Designing a minibinder for a bacterial ArsR/SmtB family transcription factor

The target is a bacterial transcription factor of the ArsR/SmtB family.

Target sequence: MVEQLNDLDATFGALSDPSRRAMLAELTLGERSVSDLAAPLSMSLAGASKHVQVLERAGLVRRRKHGRQQMIALDAARLKRAHDWLDKYRVFWSSAHYALEQALKEEKSDEHGRSA

Starting binder sequence: SIALELAFELDQAKSLEEMQDAFNETVSQLKKELKETGDEEERKRIIKDIPAVSIVFLIDKLAFLAKELNQ

This is the structural model for those sequences.
Amino acid sequence: MVEQLNDLDATFGALSDPSRRAMLAELTLGERSVSDLAAPLSMSLAGASKHVQVLERAGLVRRRKHGRQQMIALDAARLKRAHDWLDKYRVFWSSAHYALEQALKEEKSDEHGRSA
Amino acid sequence: SIALELAFELDQAKSLEEMQDAFNETVSQLKKELKETGDEEERKRIIKDIPAVSIVFLIDKLAFLAKELNQ
């Protein structure tokens, strides 16, 4: 359980950067080398390599050898776990949850207002 | 790619509603193109694009919600 919470922290930390999210978007369409990821994002190879290392440490990508090249592939399993974890709290994030909370506040205010 | 284009659009969204609308519009356009195309290679690409943009939406939704937690 504690190890799964640490994995979630790593996942959300990795997702906090828009460049890393754009890299993941490219990987949804197939494996890429680090240079293939760097080019459409207008970033240096060194910068892209650093971002890929963060994604790899978070378990969001896998490195595969294809001949002498290293290919980067999406690993969506931890994304699914992060989604499932947040989905347990969707009542606090959804528009329906917000509308419910406002209705409950109005009931409490109306009840106290009538008494007062 | 359409996945990357959606990712940039979602990054500019200011609410989950805006993100949902952008995603729904993208999927709707892809489904329309899938119905209208007669080209087998284009059909194969569109079929791959739909789950790709769905994963992009998941990624950016997770990031948005995590940011809201941290303020």

All structures and binding outcomes described here are computed predictions, not measurements.

Step 1 made four mutations in the binder's third helix: Ala52 to Pro, Ile55 to Ala, Leu62 to Val and Leu69 to Arg. The modelled interaction got weaker, and the starting design remained the current lead. The original residues had rested against the target's Thr28, Leu29, Leu74, Trp93 and a patch around Phe12 and Leu15. The variant could not be placed reliably. Lost hydrophobic surface or a proline within the helix may have been responsible.

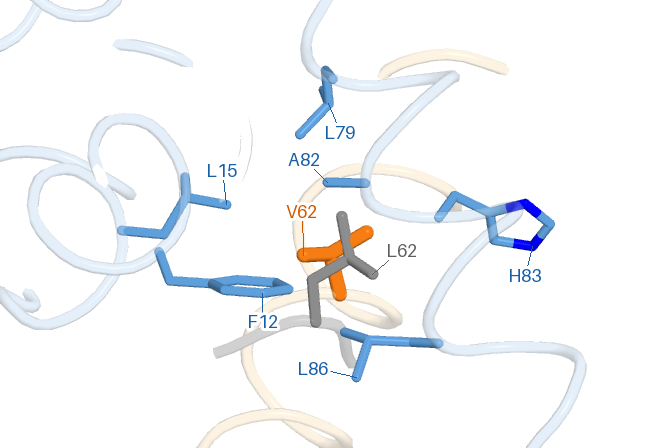
Binder Leu62 to Val beside target Phe12, Leu15 and His83, with the old side chain gray, the new one orange and target residues blue. Each close-up shows one of several predicted models, with close polar atoms joined by dashes; the text follows the consensus of the predictions, so the two can differ.

Step 2 changed the binder's Phe23 to Lys and Asp60 to Asn. The modelled interaction got stronger, making this the current lead. Position 23, in the second helix, had no lasting contact with the target in either form. At position 60, a salt bridge to the target's Arg21 became a hydrogen bond. A neutral partner apparently sufficed there, although neither mutation could be credited alone.

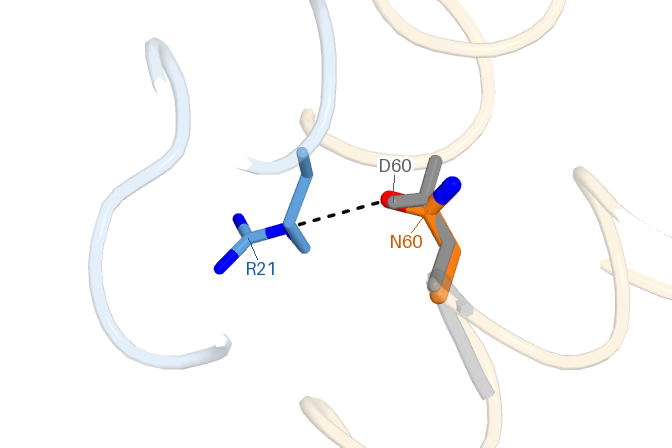
Binder Asp60 to Asn, with target Arg21.

In step 3, the binder's Leu16 to His made the modelled interaction weaker and was dropped. Neither side chain touched the target consistently from this second-helix position, so the contacts did not explain the loss.

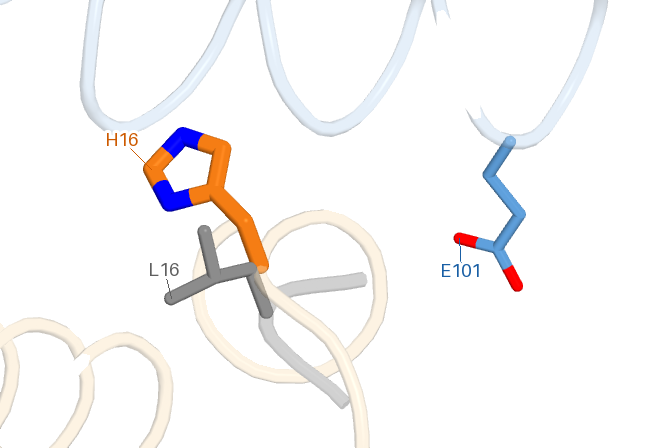
Binder Leu16 to His, with target Glu101.

Step 4 combined the binder mutations Asp11 to Pro, Glu17 to Phe, Leu58 to Lys and Leu65 to Gln. The modelled interaction became much weaker, and they were discarded. Asp11 had formed a salt bridge with the target's Arg21, while Leu58 and Leu65 had lain against the target's His83 and Leu86. Glu17 had no regular partner. No dependable binding arrangement emerged, plausibly because proline removed a charge and disturbed the first helix while two hydrophobic contacts turned polar.

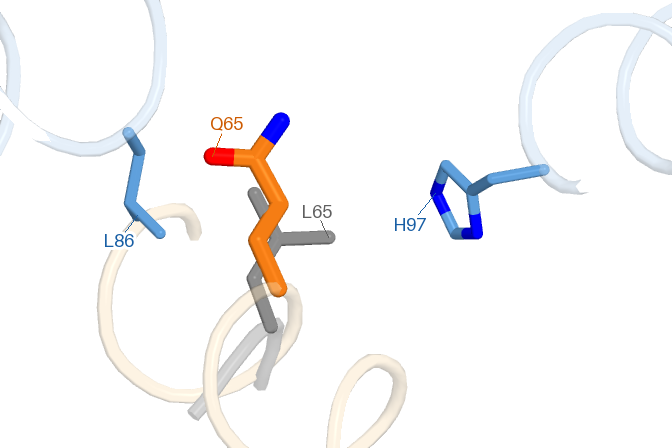
Binder Leu65 to Gln, laid onto the earlier design's pose, with target Leu86 and His97.

Step 5 changed the binder's Leu4 to Lys and Asn60 to Glu. A weaker modelled interaction left the current lead in place. Leu4, in the first helix, had nestled against the target's Ala22, Glu26 and Leu41, whereas lysine only grazed Glu26 and Pro40. The binder's nearby Ser1 and Ala3 also lost contacts. Glu60 restored the salt bridge to the target's Arg21, but this and new third-helix contacts apparently did not compensate.

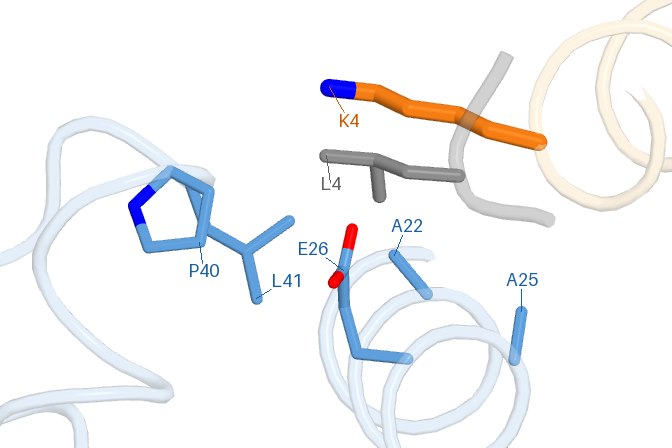
Binder Leu4 to Lys, with target Ala22, Glu26, Pro40 and Leu41.

Step 6 introduced Phe8 to Arg, Asp11 to Tyr, Glu17 to Arg and Ala52 to Glu in the binder. The modelled interaction weakened sharply, and the set was dropped. The variant had no reliable placement. Tyrosine could not reproduce Asp11's salt bridge to the target's Arg21, and glutamate put a charge where little Ala52 had met the target's Thr28. Either could have mattered, as could the other two mutations.

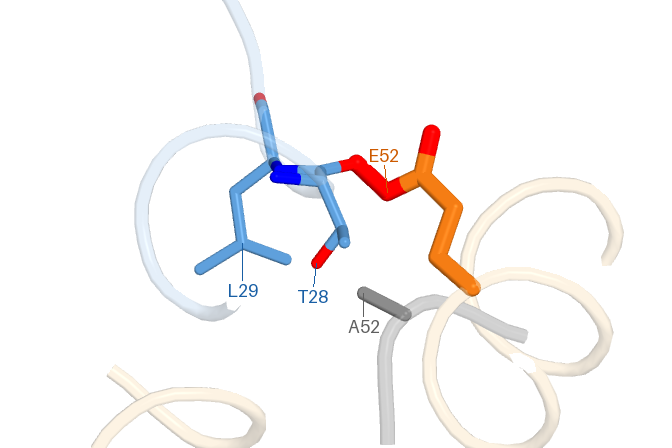
Binder Ala52 to Glu, with target Thr28 and Leu29.

In step 7, the binder's Leu4 to Ile left the modelled interaction about the same and was not adopted. Isoleucine kept the target's Glu26 and Leu41 as partners and exchanged Ala22 for Pro40. This patch seemed to accept either hydrophobic shape.

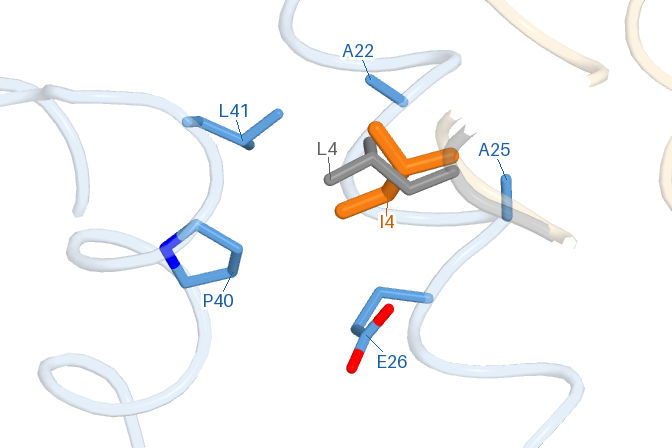
Binder Leu4 to Ile, with target Ala22, Glu26, Pro40 and Leu41.

Step 8 paired Ala7 to Ser with Phe8 to Arg in the binder's first helix. The modelled interaction got stronger, and both joined the current lead. Ser7 brushed the target's Ala22 and Ala25, as alanine had, and also Arg21. Arg8 skimmed the target's Pro40 and Leu41, where phenylalanine had skimmed Ala22 and Leu41. Polar residues may suit this rim, but such faint contacts did not explain the gain.

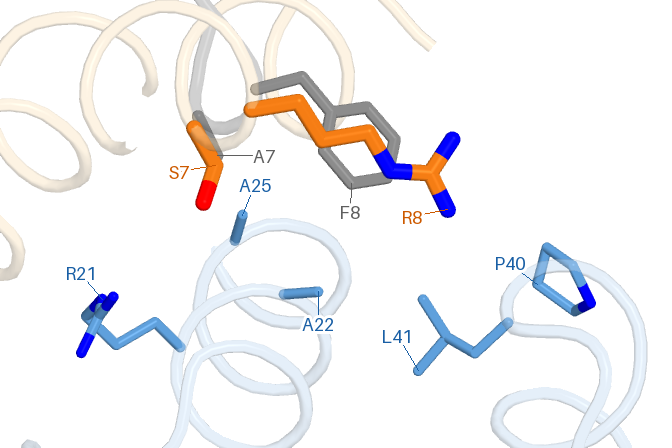
Binder Ala7 to Ser and Phe8 to Arg, with target Arg21, Ala22, Ala25, Pro40 and Leu41.

Step 9 changed the binder's Leu62 to Thr. This strengthened the modelled interaction and was carried forward. Threonine kept contact with the target's Leu15, Ala82 and His83, and met Leu79 in place of Phe12. Elsewhere, the binder's Leu16, Val56 and Leu58 gained the target's Arg90, Thr28 and Lys80, respectively, although Asn60 lost its hydrogen bond. The smaller side chain may have let the helix settle more closely.

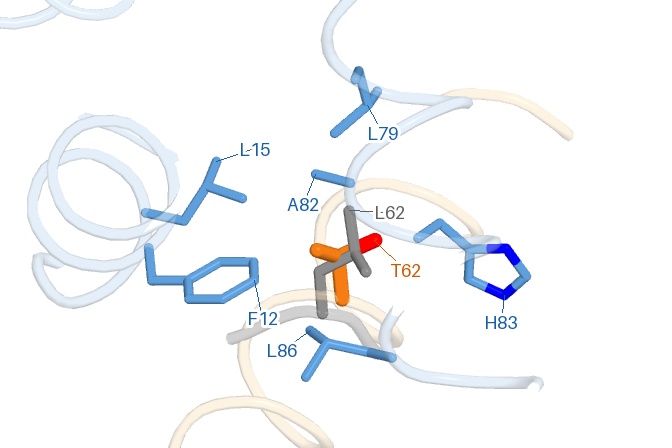
Binder Leu62 to Thr, with target Phe12, Leu15, Leu79, Ala82 and His83.

Step 10 tried Glu17 to Gln, Glu41 to Lys, Lys48 to Arg and Leu69 to Met in the binder. The modelled interaction was essentially unchanged, and none was kept. Positions 17 and 41 had no persistent target contacts, and position 48 still only grazed the target's Leu29. Methionine, hydrophobic like leucine, retained the target's Trp85 and Leu86 but lost Tyr89.

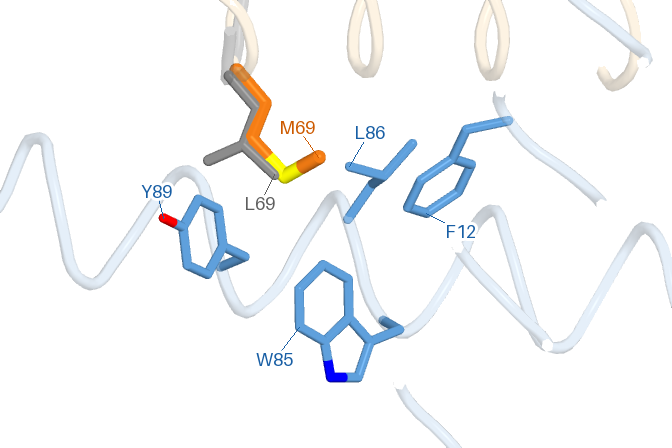
Binder Leu69 to Met, with target Phe12, Trp85, Leu86 and Tyr89.

With the binder's Leu16 to Tyr in step 11, the modelled interaction got weaker, so leucine stayed. Leu16 had by now been leaning on the target's Arg90, a contact tyrosine did not hold. The binder's Leu58 and Leu65 also lost the target's Lys80 and Asp87, respectively. Since histidine had also cost ground here, a polar ring may fit this position poorly.

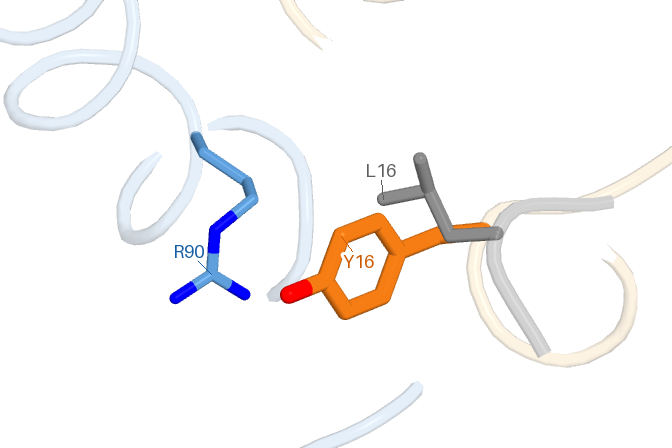
Binder Leu16 to Tyr, with target Arg90.

Step 12 changed the binder's Ala3 to Pro. The modelled interaction grew stronger, giving a new current lead. Proline sat against the target's Ala25 and Leu29 just as alanine had. The binder's Leu4 gained contact with the target's Glu26, while Val56 lost the target's Thr28. Proline is often well accommodated at the start of a helix, and here it may have steadied the first turn.

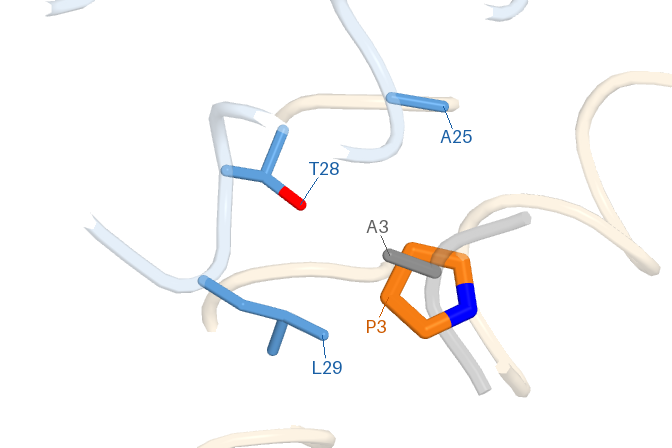
Binder Ala3 to Pro, with target Ala25, Thr28 and Leu29.

Step 13 combined Arg8 to His, Asp49 to Leu, Leu58 to Gln and Asn60 to Tyr in the binder. The modelled interaction got far weaker, and all were discarded. His8 lost arginine's faint contacts, and position 49 still only brushed the target's Leu29. Tyr60 lay against the target's Arg21, but Gln58 lost the target's Leu79, and the binder's Lys61 and Thr62 both let go of the target's His83. Loosening around that histidine was a plausible cause, though no single mutation could be blamed.

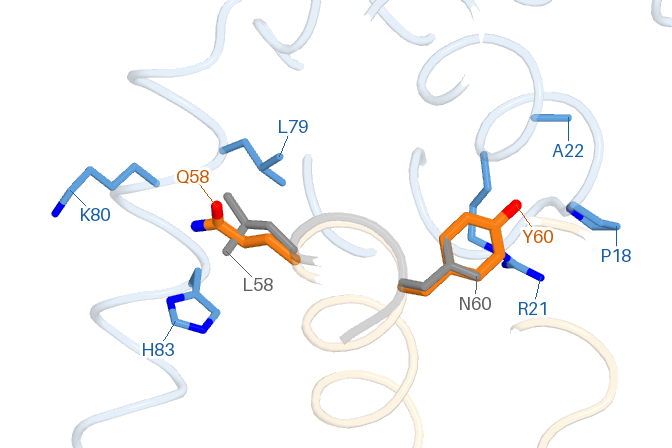
Binder Leu58 to Gln and Asn60 to Tyr, with target Arg21, Leu79, Lys80 and His83.

Step 14 made the binder mutations Lys32 to Arg, Glu33 to Gln, Ile55 to Leu and Leu69 to Met. The modelled interaction got stronger, and all four entered the current lead. Positions 32 and 33 had no sustained target contact. Leu55 kept isoleucine's contact with the target's Thr28, which the binder's Val56 regained. Met69 added the target's Phe12 to Trp85, Leu86 and Tyr89. Its flexible chain may suit this aromatic patch, but the same mutation was in the neutral step 10, so its share was uncertain.

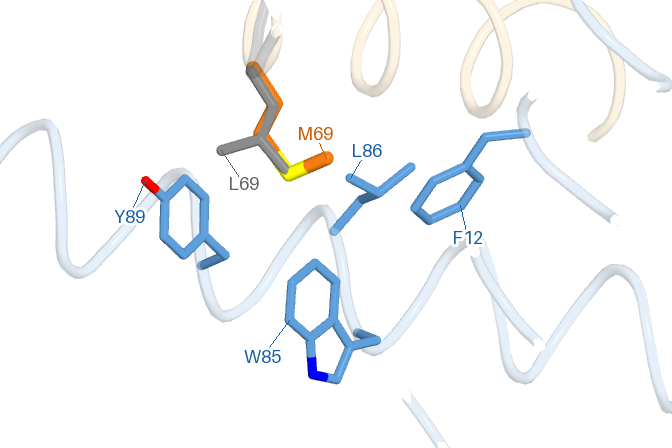
Binder Leu69 to Met, with target Phe12, Trp85, Leu86 and Tyr89.

In step 15, the binder's Val56 to Tyr made the modelled interaction much weaker and was dropped. Valine had fitted against the target's Ala25 and Thr28, whereas the variant found no trustworthy position on the target. The large ring probably lacked room between the helices.

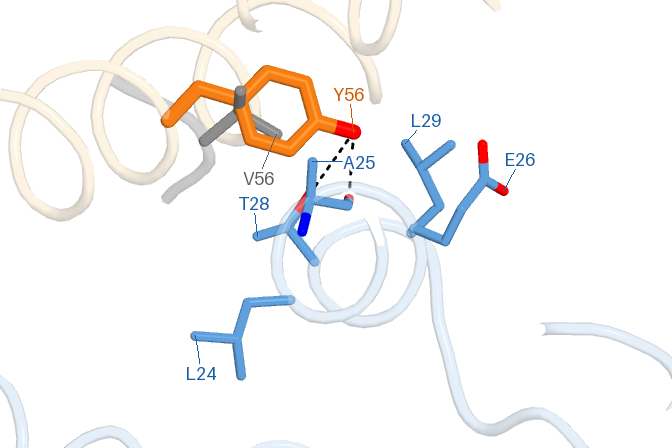
Binder Val56 to Tyr, with target Leu24, Ala25, Thr28 and Leu29.

Step 16 changed the binder's Asn60 to His. The modelled interaction held about level, and asparagine stayed. Histidine rested against the target's Arg21, which asparagine had only grazed, suggesting that extra contact here was worth little.

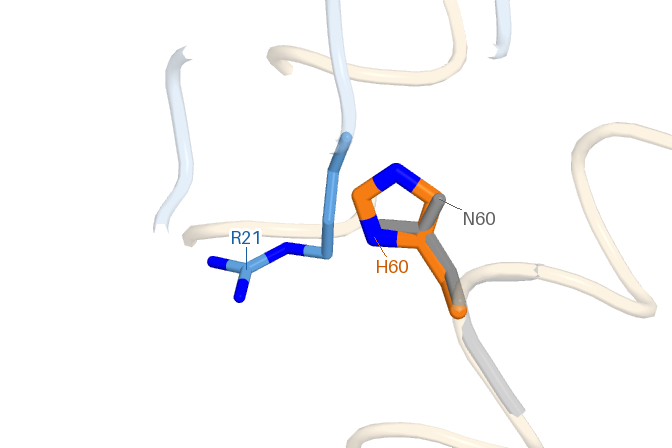
Binder Asn60 to His, with target Arg21.

Step 17 paired the binder's Val56 to Leu with Lys61 to Arg. The modelled interaction became much weaker, and neither was kept. Leu56 still met the target's Ala25 and Thr28, but the binder's Ser1, Pro3 and Leu4 each lost a contact, perhaps displaced by the extra bulk. Arg61 preserved lysine's hydrogen bond to the target's His83 and salt bridge to Asp87, yet brought its positive charge near the target's Arg90. Crowding, repulsion or both could have contributed.

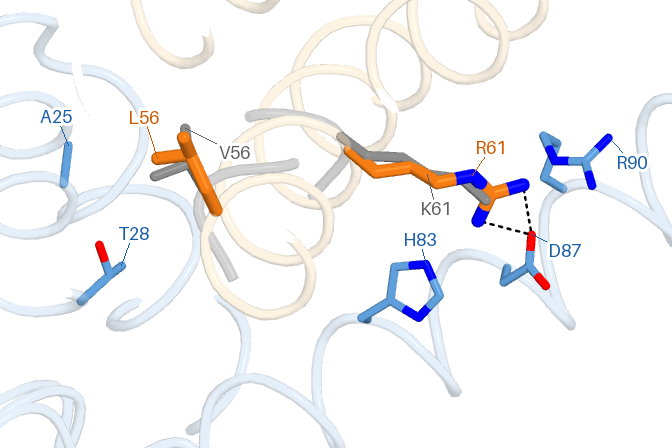
Binder Lys61 to Arg and Val56 to Leu, with target Ala25, Thr28, His83, Asp87 and Arg90.

In step 18, the binder's Leu58 to Ile made no appreciable difference to the modelled interaction and was not adopted. Isoleucine kept the target's Leu79 and His83 but lost Lys80, and the binder's Val56 slipped off the target's Thr28. Either hydrophobic side chain seemed adequate.

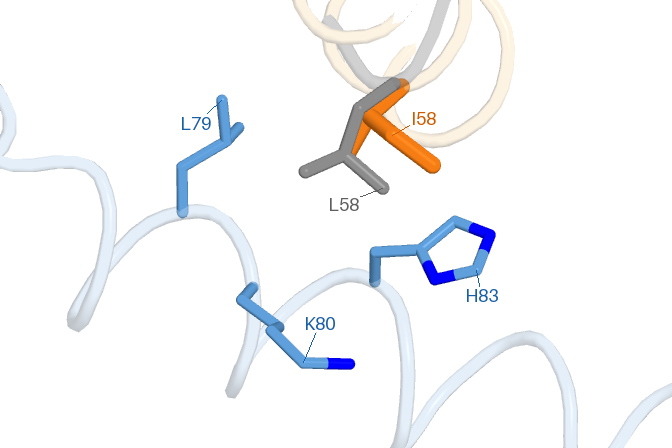
Binder Leu58 to Ile, with target Leu79, Lys80 and His83.

The best design overall came from step 14 and carried the mutations of steps 2, 8, 9, 12 and 14. Its modelled interaction was far stronger than the starting design's, and its interface was predicted with confidence.

Final binder sequence: SIPLELSRELDQAKSLEEMQDAKNETVSQLKRQLKETGDEEERKRIIKDIPAVSLVFLINKTAFLAKEMNQ

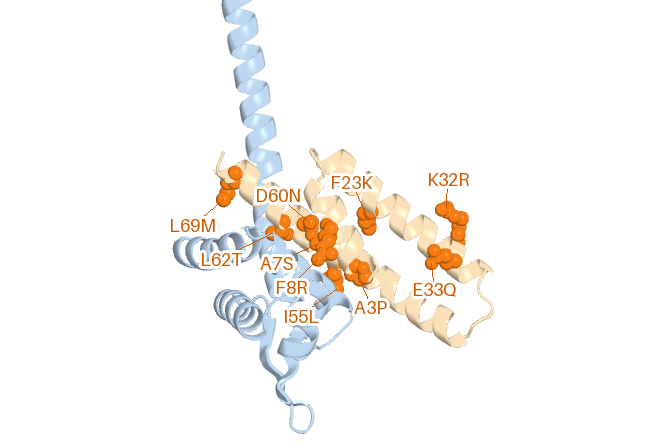
The final complex, with the target pale blue, the binder pale orange and side chains that differ from the start as orange spheres.

The predictions favor a binder that meets this target with its first and third helices. On the first, they favor Pro3 against the target's Ala25 and Leu29, leucine or isoleucine at position 4 against the target's Leu41, and Asp11 paired with the target's Arg21. On the third, they favor compact Ala52 and Val56 beside the target's Thr28, and Thr62 against the target's Leu15, Ala82 and His83. Hydrophobic binder residues at 55, 58, 59, 65 and 69 cover a strip running from the target's Thr28 past Leu79 to Trp85, Leu86 and Tyr89, while the binder's Lys61 engages the target's His83 and Asp87. Binder position 60 need not be charged.

The predictions argue against a bulky side chain at binder position 56 and against histidine or tyrosine at 16. Less certainly, because these mutations came in groups, they discourage removing the binder's Asp11, placing polar or charged residues at 4, 52, 58 or 65, and putting arginine at 61, close to the target's Arg90.